How can a small helical protein grip a surface that mixes exposed tryptophans with charges of both signs? The rings invite nonpolar packing, while the neighboring arginines and aspartates are costly to bury without a partner. This is the problem posed by a site on the single-stranded DNA-binding protein from Nocardioides.

Target sequence: MNDSTITVRGWIGGDVDLRKAGEVPVASFRLACTPRRFNPRTETWSESGTQWYTVTCWRGLGQNAARSLRRGDPVVVHGRLELRTYVNGNNVEVEALEIEASAVGHDLSRGTSQFTRTPKQQPEPTEPTEQPGQPDRPVAETPAA

Starting binder: NDEFREFEELVREIFREYGSPELAEEFLALVRRDPKHEKDFMRMMRNFQNADEEDRKMLMAILMEFLKEMKQR

Folding the sequences together gives this model.
């Protein structure tokens, strides 16, 4: 089965968490894609139009995302779509839609943004160093999927 | 302080229009538990203070997701 690729426009609805998986930086955040439907009969918005994704950004993209994106920002995300299944705290199997992002940016149909180029001066990824803001140039890291 | 009061009033207005008043107080209580959340939501709400009806309803969806995430425990 081939990998699925998706492009989603939405809003960041949670914290943009930057952490490390081993030595590799990774940021994640929740993304809401909500077609707006107002039901004039009930005067409520329909929940059926809201779709949530968990977006994962690896290495330099993750560091840049954590510095650039905040809750409430409108963004466009392009990447690989995965369906993950896990057991929650109630011992119930749940499904989550996840996007391993290859690109993320502010949705300029909704506002403006400032761009700062990523410096390219760190060719050696190293031991756990607490130096935020200098992303390594990644080796061609593509998940075998 | 005056900005925080305006933030609280906008939150209550949003929940009154698109949700329930009880959820507004739950939301505010959860936000006050963590200064990072308080700062982030005040920034977000300031950007939405003059938003049109459509953007305000999207804001409500984001506020509701925060409530769900905090209650998963």
């Amino acid at each position: 089965m081939n990998d699925s690729t998706i492009t989603v426009r939405g809003w960041i609805g949670g914290d943009v968490d930057l952490r490390k998986a081993g030595e590799v930086p990774v940021a994640s955040f929740r993304l809401a894609c909500t077609p707006r439907r107002f039901n004039p009969r009930t005067e409520t918005w329909s929940e059926s139009g809201t779709q949530w994704y968990t977006v994962t950004c690896w290495r330099g993209l993750g560091q840049n995302a954590a510095r650039s994106l905040r809750r409430g920002d409108p963004v466009v995300v392009h990447g690989r779509l995965e369906l993950r299944t896990y057991v929650n705290g109630n011992n119930v199997e749940v499904e989550a839609l996840e996007i391993e992002a290859s690109a993320v940016g502010h949705d300029l149909s909704r506002g403006t943004s400032q761009f700062t180029r990523t410096p390219k001066q760190q060719p050696e990824p190293t031991e756990p160093t607490e130096q935020p803001g200098q992303p390594d140039r990644p080796v061609a890291e593509t998940p075998a999927a | 302080n005056d900005e925080f009061r305006e933030f609280e009033e906008l939150v209550r207005e949003i929940f009154r229009e698109y949700g329930s008043p009880e959820l507004a107080e739950e939301f505010l209580a959860l936000v006050r538990r963590d200064p990072k959340h308080e700062k982030d939501f005040m920034r977000m709400m300031r950007n939405f203070q003059n938003a049109d009806e459509e953007d305000r309803k999207m804001l409500m969806a984001i506020l509701m997701e925060f409530l769900k995430e905090m209650k998963q425990r």

Nothing here is measured in a laboratory: structures and outcomes alike are computed. The binder meets the target's strands and loops with helices 3 and 4. Each candidate is made from, and compared with, the best design so far, called the parent sequence.

In helix 4, what follows from shortening an acid and replacing a ring with arginine, E54D+F66R?

Result: The pair is predicted to be severely damaging. Binder Glu54 originally packs against target Arg36, and binder Phe66 grazes target Arg71. Arginine at 66 might repel Arg71, but the candidate has no reliable pose, and neither substitution can be singled out.

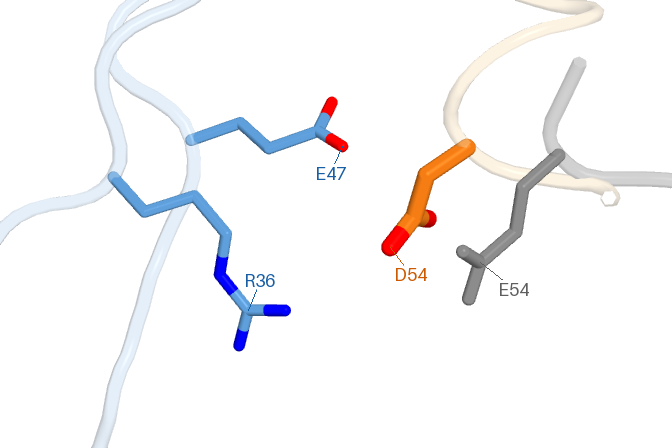
E54D near target Arg36 and Glu47, with the old side chain gray, the new one orange and target residues blue. Only one of the repeated predictions is pictured each time, with dashes for its possible hydrogen bonds; the text counts only contacts that most of the models share.

What about a longer acid in helix 3 and a larger ring in helix 4, D40E+F66W?

Result: This is a better predicted binder and becomes the parent sequence. Binder Glu40 remains near the like-charged target Asp15, but now packs against target Arg71 and forms a salt bridge with it. Binder Trp66 also rests on that arginine, while binder Phe41 leaves it and binder Asn47 gains a hydrogen bond to target Asp73. Acids and aromatic rings both suit arginine, so either substitution could be responsible.

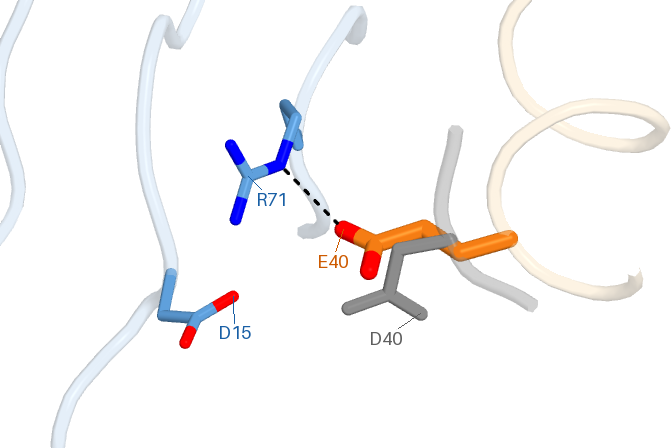
D40E with target Asp15 and Arg71.

Can a ring stand in for a charge in helix 3, as in R43F?

Result: The candidate is predicted to bind more weakly. Phenylalanine keeps the packing on target Arg70 and removes a nearby like charge, but gives up the salt bridge to target Asp73. Binder Asn47 loses its bond to Asp73 too. Pairing with that aspartate apparently outweighs the repulsion.

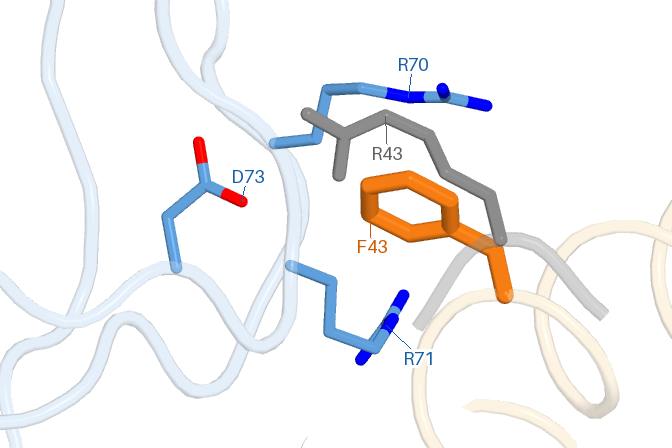
R43F with target Arg70, Arg71 and Asp73.

How does helix 3 fare with more nonpolar bulk, E40M+F48W?

Result: The calculation strongly disfavors it. Binder Met40 packs on target Arg71 but cannot form a salt bridge. Binder Phe48 lies against target Trp11, whereas the larger tryptophan finds no stable contact. Either loss could matter.

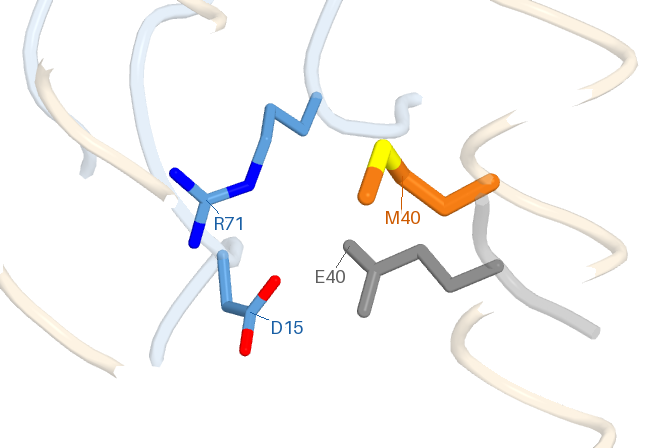
E40M with target Asp15 and Arg71.

Suppose helix 3 takes a shorter acid and a neutral amide, E40D+R43Q?

Result: The candidate comes out far behind in the prediction, with no dependable pose. In the parent sequence, these positions form salt bridges to target Arg71 and Asp73. Shortening one side chain and neutralizing the other plausibly undermines both.

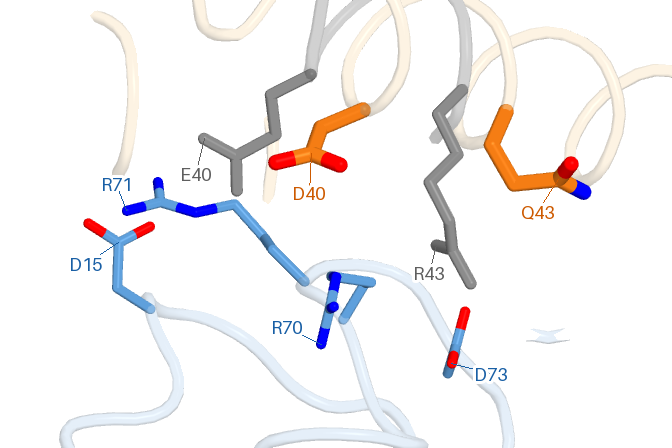
E40D+R43Q with target Asp15, Arg70, Arg71 and Asp73.

What happens with an acid in helix 3 and a base in helix 4, N47D+E54K?

Result: Predicted binding is much weaker, and the binder cannot be placed with confidence. Binder Asn47 donates a hydrogen bond to target Asp73, which aspartate would likely repel. Binder Glu54 only brushes target Thr34 in this parent, though lysine might repel nearby target Arg36. The two effects cannot be separated.

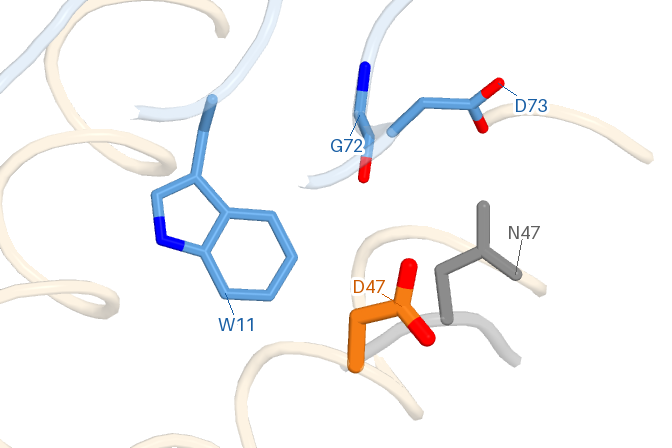
N47D, overlaid on the parent's pose, with target Trp11, Gly72 and Asp73.

Where helix 4 crosses the target's strands, what does M58T do?

Result: It is predicted to be advantageous and joins the parent sequence. Methionine spreads over target Trp11, Ala32, Cys33 and Thr34. Threonine keeps the packing on Trp11 and Ala32 and hydrogen bonds to Thr34, while binder Ala61 gains contact with target Thr50. A compact side chain offering both a methyl and a hydroxyl seems to match this partly polar patch.

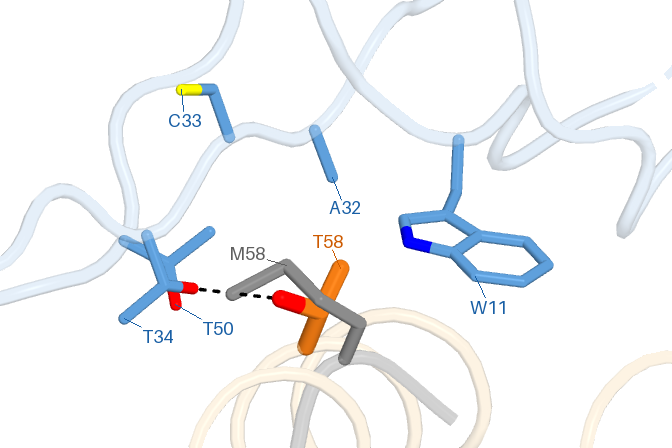
M58T with target Trp11, Ala32, Cys33, Thr34 and Thr50.

With target Arg71 close by, how does M44E in helix 3 perform?

Result: It makes a far poorer predicted binder. Binder Met44 packs on target Arg71 and Gly72, but glutamate merely skims them and target Ile12, forming no salt bridge. Binder Phe48 also leaves target Trp11 as neighboring contacts shift. This spot probably needs nonpolar packing, even beside an arginine.

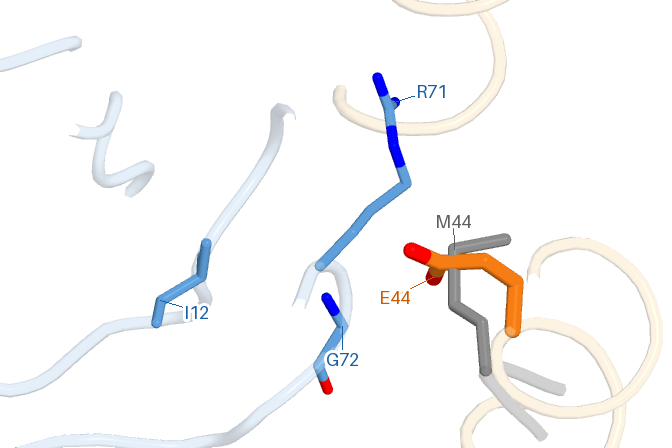
M44E with target Ile12, Arg71 and Gly72.

Does acid length matter late in helix 4, in E69D?

Result: The substitution is predicted to be tolerated, with no real gain, and the parent sequence stays. Binder Asp69 keeps the salt bridge to target Arg71 and is no longer close to target Asp15. Relieving that repulsion seems to count for little.

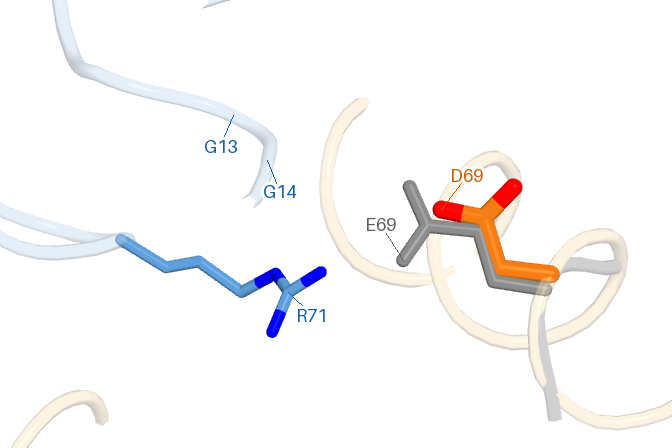
E69D with target Gly13, Gly14 and Arg71.

What if position 58 becomes long and positive, through T58K?

Result: The prediction puts it well behind. Lysine still packs on target Trp11, but loses the contact with target Ala32 and the hydrogen bond to target Thr34. It also brings its charge near target Arg110, so poorer fit and repulsion probably combine.

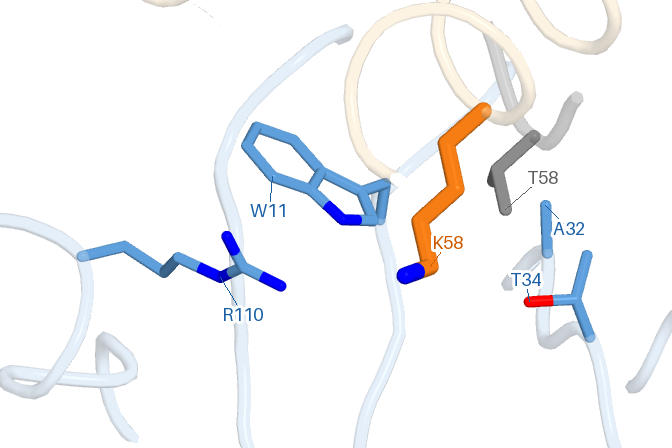
T58K with target Trp11, Ala32, Thr34 and Arg110.

How does an aromatic ring compare with an amide in helix 3, in N47Y?

Result: The ring is heavily disfavored by the calculation. In the current parent, binder Asn47 hydrogen bonds to the backbone of target Gly72. Tyrosine trades that for packing on target Trp11 and Pro74, and binder Thr58 loses touch with target Ala32. The added bulk may disturb how both helices sit.

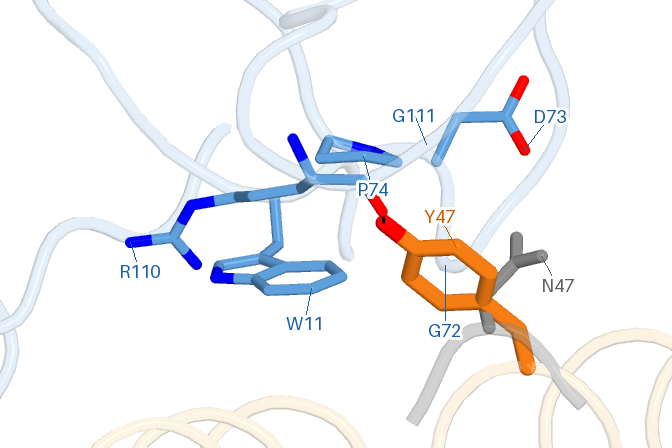
N47Y with target Trp11, Gly72, Asp73, Pro74 and Arg110.

What comes of a neutral polar residue in each helix, M44S+E69Q?

Result: The candidate is expected to bind more weakly. Binder Ser44 hydrogen bonds to the backbone of target Arg71 but lacks methionine's packing, and binder Gln69 loses the salt bridge to that arginine. Binder Ile62 also leaves Arg71, for target Trp11 and Ala32. Lost packing at 44 would echo M44E, although this pair cannot establish it.

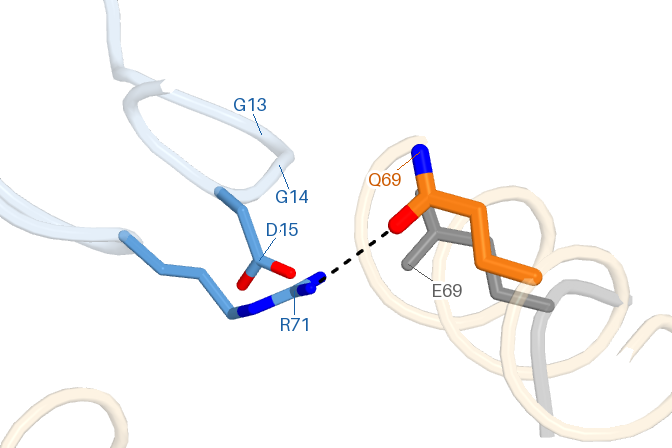
E69Q with target Gly13, Gly14, Asp15 and Arg71.

And if helix 3 loses a ring while helix 4 gains one, F48L+E54Y?

Result: Together they are predicted to be damaging. Binder Tyr54 keeps the packing on target Arg36 and adds a hydrogen bond, but binder Leu48 has no steady hold on target Trp11. The missing ring contact may outweigh the new bond.

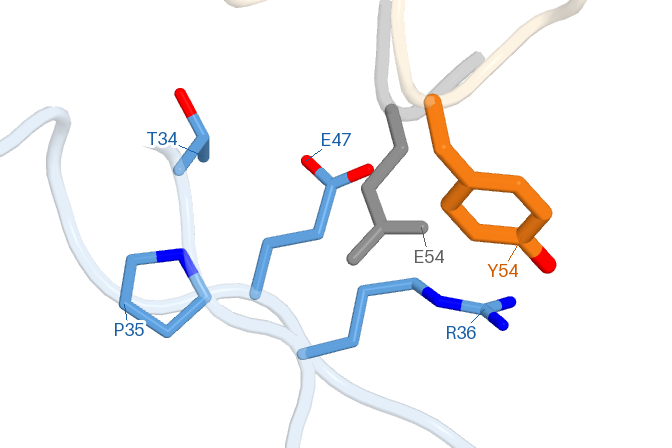
E54Y with target Thr34, Pro35, Arg36 and Glu47.

What does a charge reversal do alongside tyrosine, in R43D+N47Y?

Result: This is a much poorer predicted binder. Binder Asp43 loses the contacts with target Arg70 and Asp73, and binder Tyr47 exchanges the backbone hydrogen bond for packing on target Trp11 and Arg110. Binder Glu40 switches from target Arg71 to Arg70, suggesting that the helix shifts. N47Y is already costly alone, so the reversal's share is unclear.

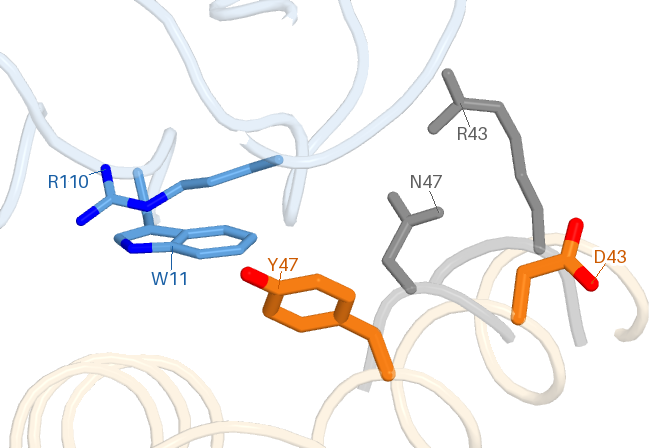
R43D+N47Y with target Trp11 and Arg110, the old binder overlaid on the new pose.

Does a single hydroxyl make a difference, in F48Y?

Result: The calculation disfavors it. Binder Tyr48 fails to keep phenylalanine's packing on target Trp11, although binder Leu59 and Ile62 move onto that ring. Tryptophan and leucine at 48 also lose the contact, which suggests a close requirement for phenylalanine's shape and nonpolar character.

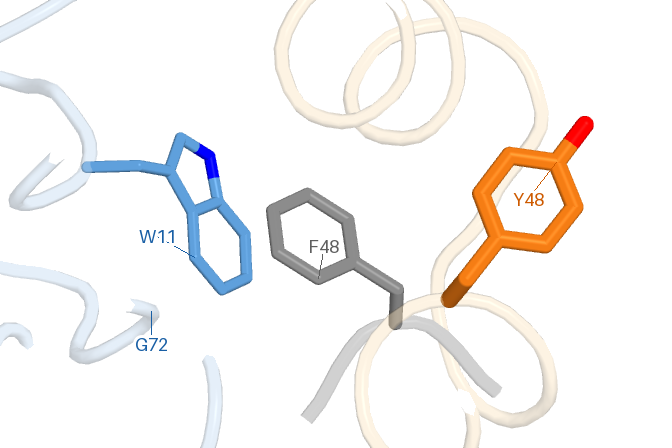
F48Y with target Trp11 and Gly72.

What if two acids in helix 4 are shortened together, E53D+E69D?

Result: Predicted binding is essentially unchanged, and the parent sequence is kept. Position 53 loses only a glancing contact with target Glu47. This time binder Asp69 just grazes target Arg71, so its salt bridge appears dispensable.

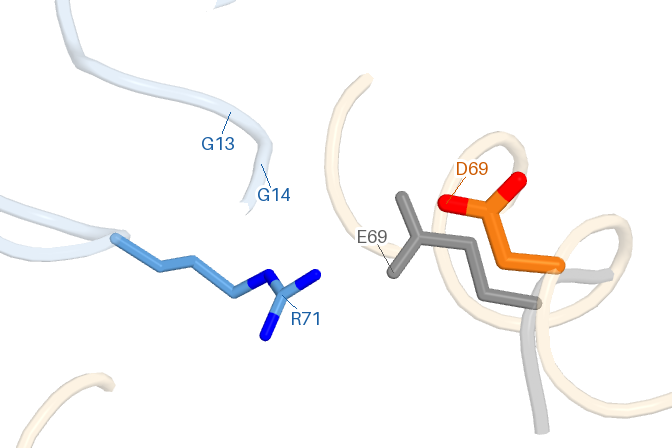
E69D with target Gly13, Gly14 and Arg71.

How does helix 4 respond to proline and alanine, in E53P+E54A?

Result: The pair comes out ahead in the prediction and is carried forward. Binder Pro53 lightly touches target Arg36 and Glu47, binder Ala54 packs on target Thr34 as well as Arg36, and binder Lys57 gains a hydrogen bond to the backbone of target Ser48. Proline may steady the start of the helix and alanine may allow a closer approach, but neither is tested alone.

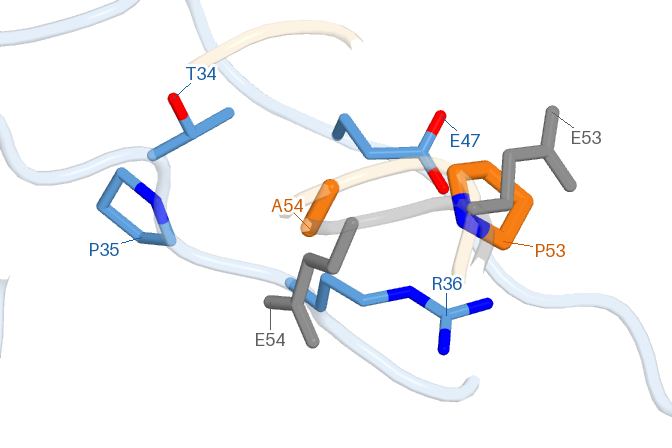
E53P+E54A with target Thr34, Pro35, Arg36 and Glu47.

The best design overall carries D40E+E53P+E54A+M58T+F66W. It is a far better predicted binder than the starting sequence, with a confidently modelled interface.

Final binder: NDEFREFEELVREIFREYGSPELAEEFLALVRRDPKHEKEFMRMMRNFQNADPADRKTLMAILMEWLKEMKQR

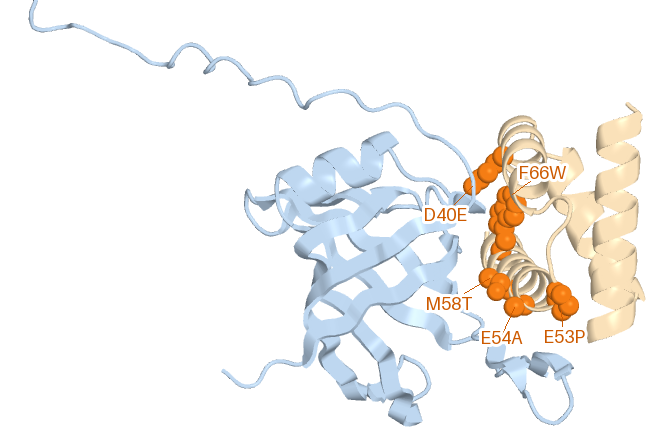
The whole final complex, with the target pale blue, the binder pale orange and side chains that differ from the start as orange spheres.

So what does this target want? Around target Arg71, the predictions favor a long acid at binder position 40 together with tryptophan at 66, and nonpolar packing from Met44. They favor arginine at 43 to pair with target Asp73, asparagine at 47 to reach the target backbone, and phenylalanine at 48 against target Trp11. Near target Thr34, they prefer threonine at 58 and the combination of Pro53 and Ala54. Binder Asp55 and Glu65 form salt bridges to target Arg110 and Arg30, and binder Ile62 adds packing, but none of these is varied. Position 69 accepts either acid.

The predictions argue against removing the positive charge at 43, placing an acid at 44, a bulky ring at 47 or lysine at 58, and replacing Phe48 even with a close relative.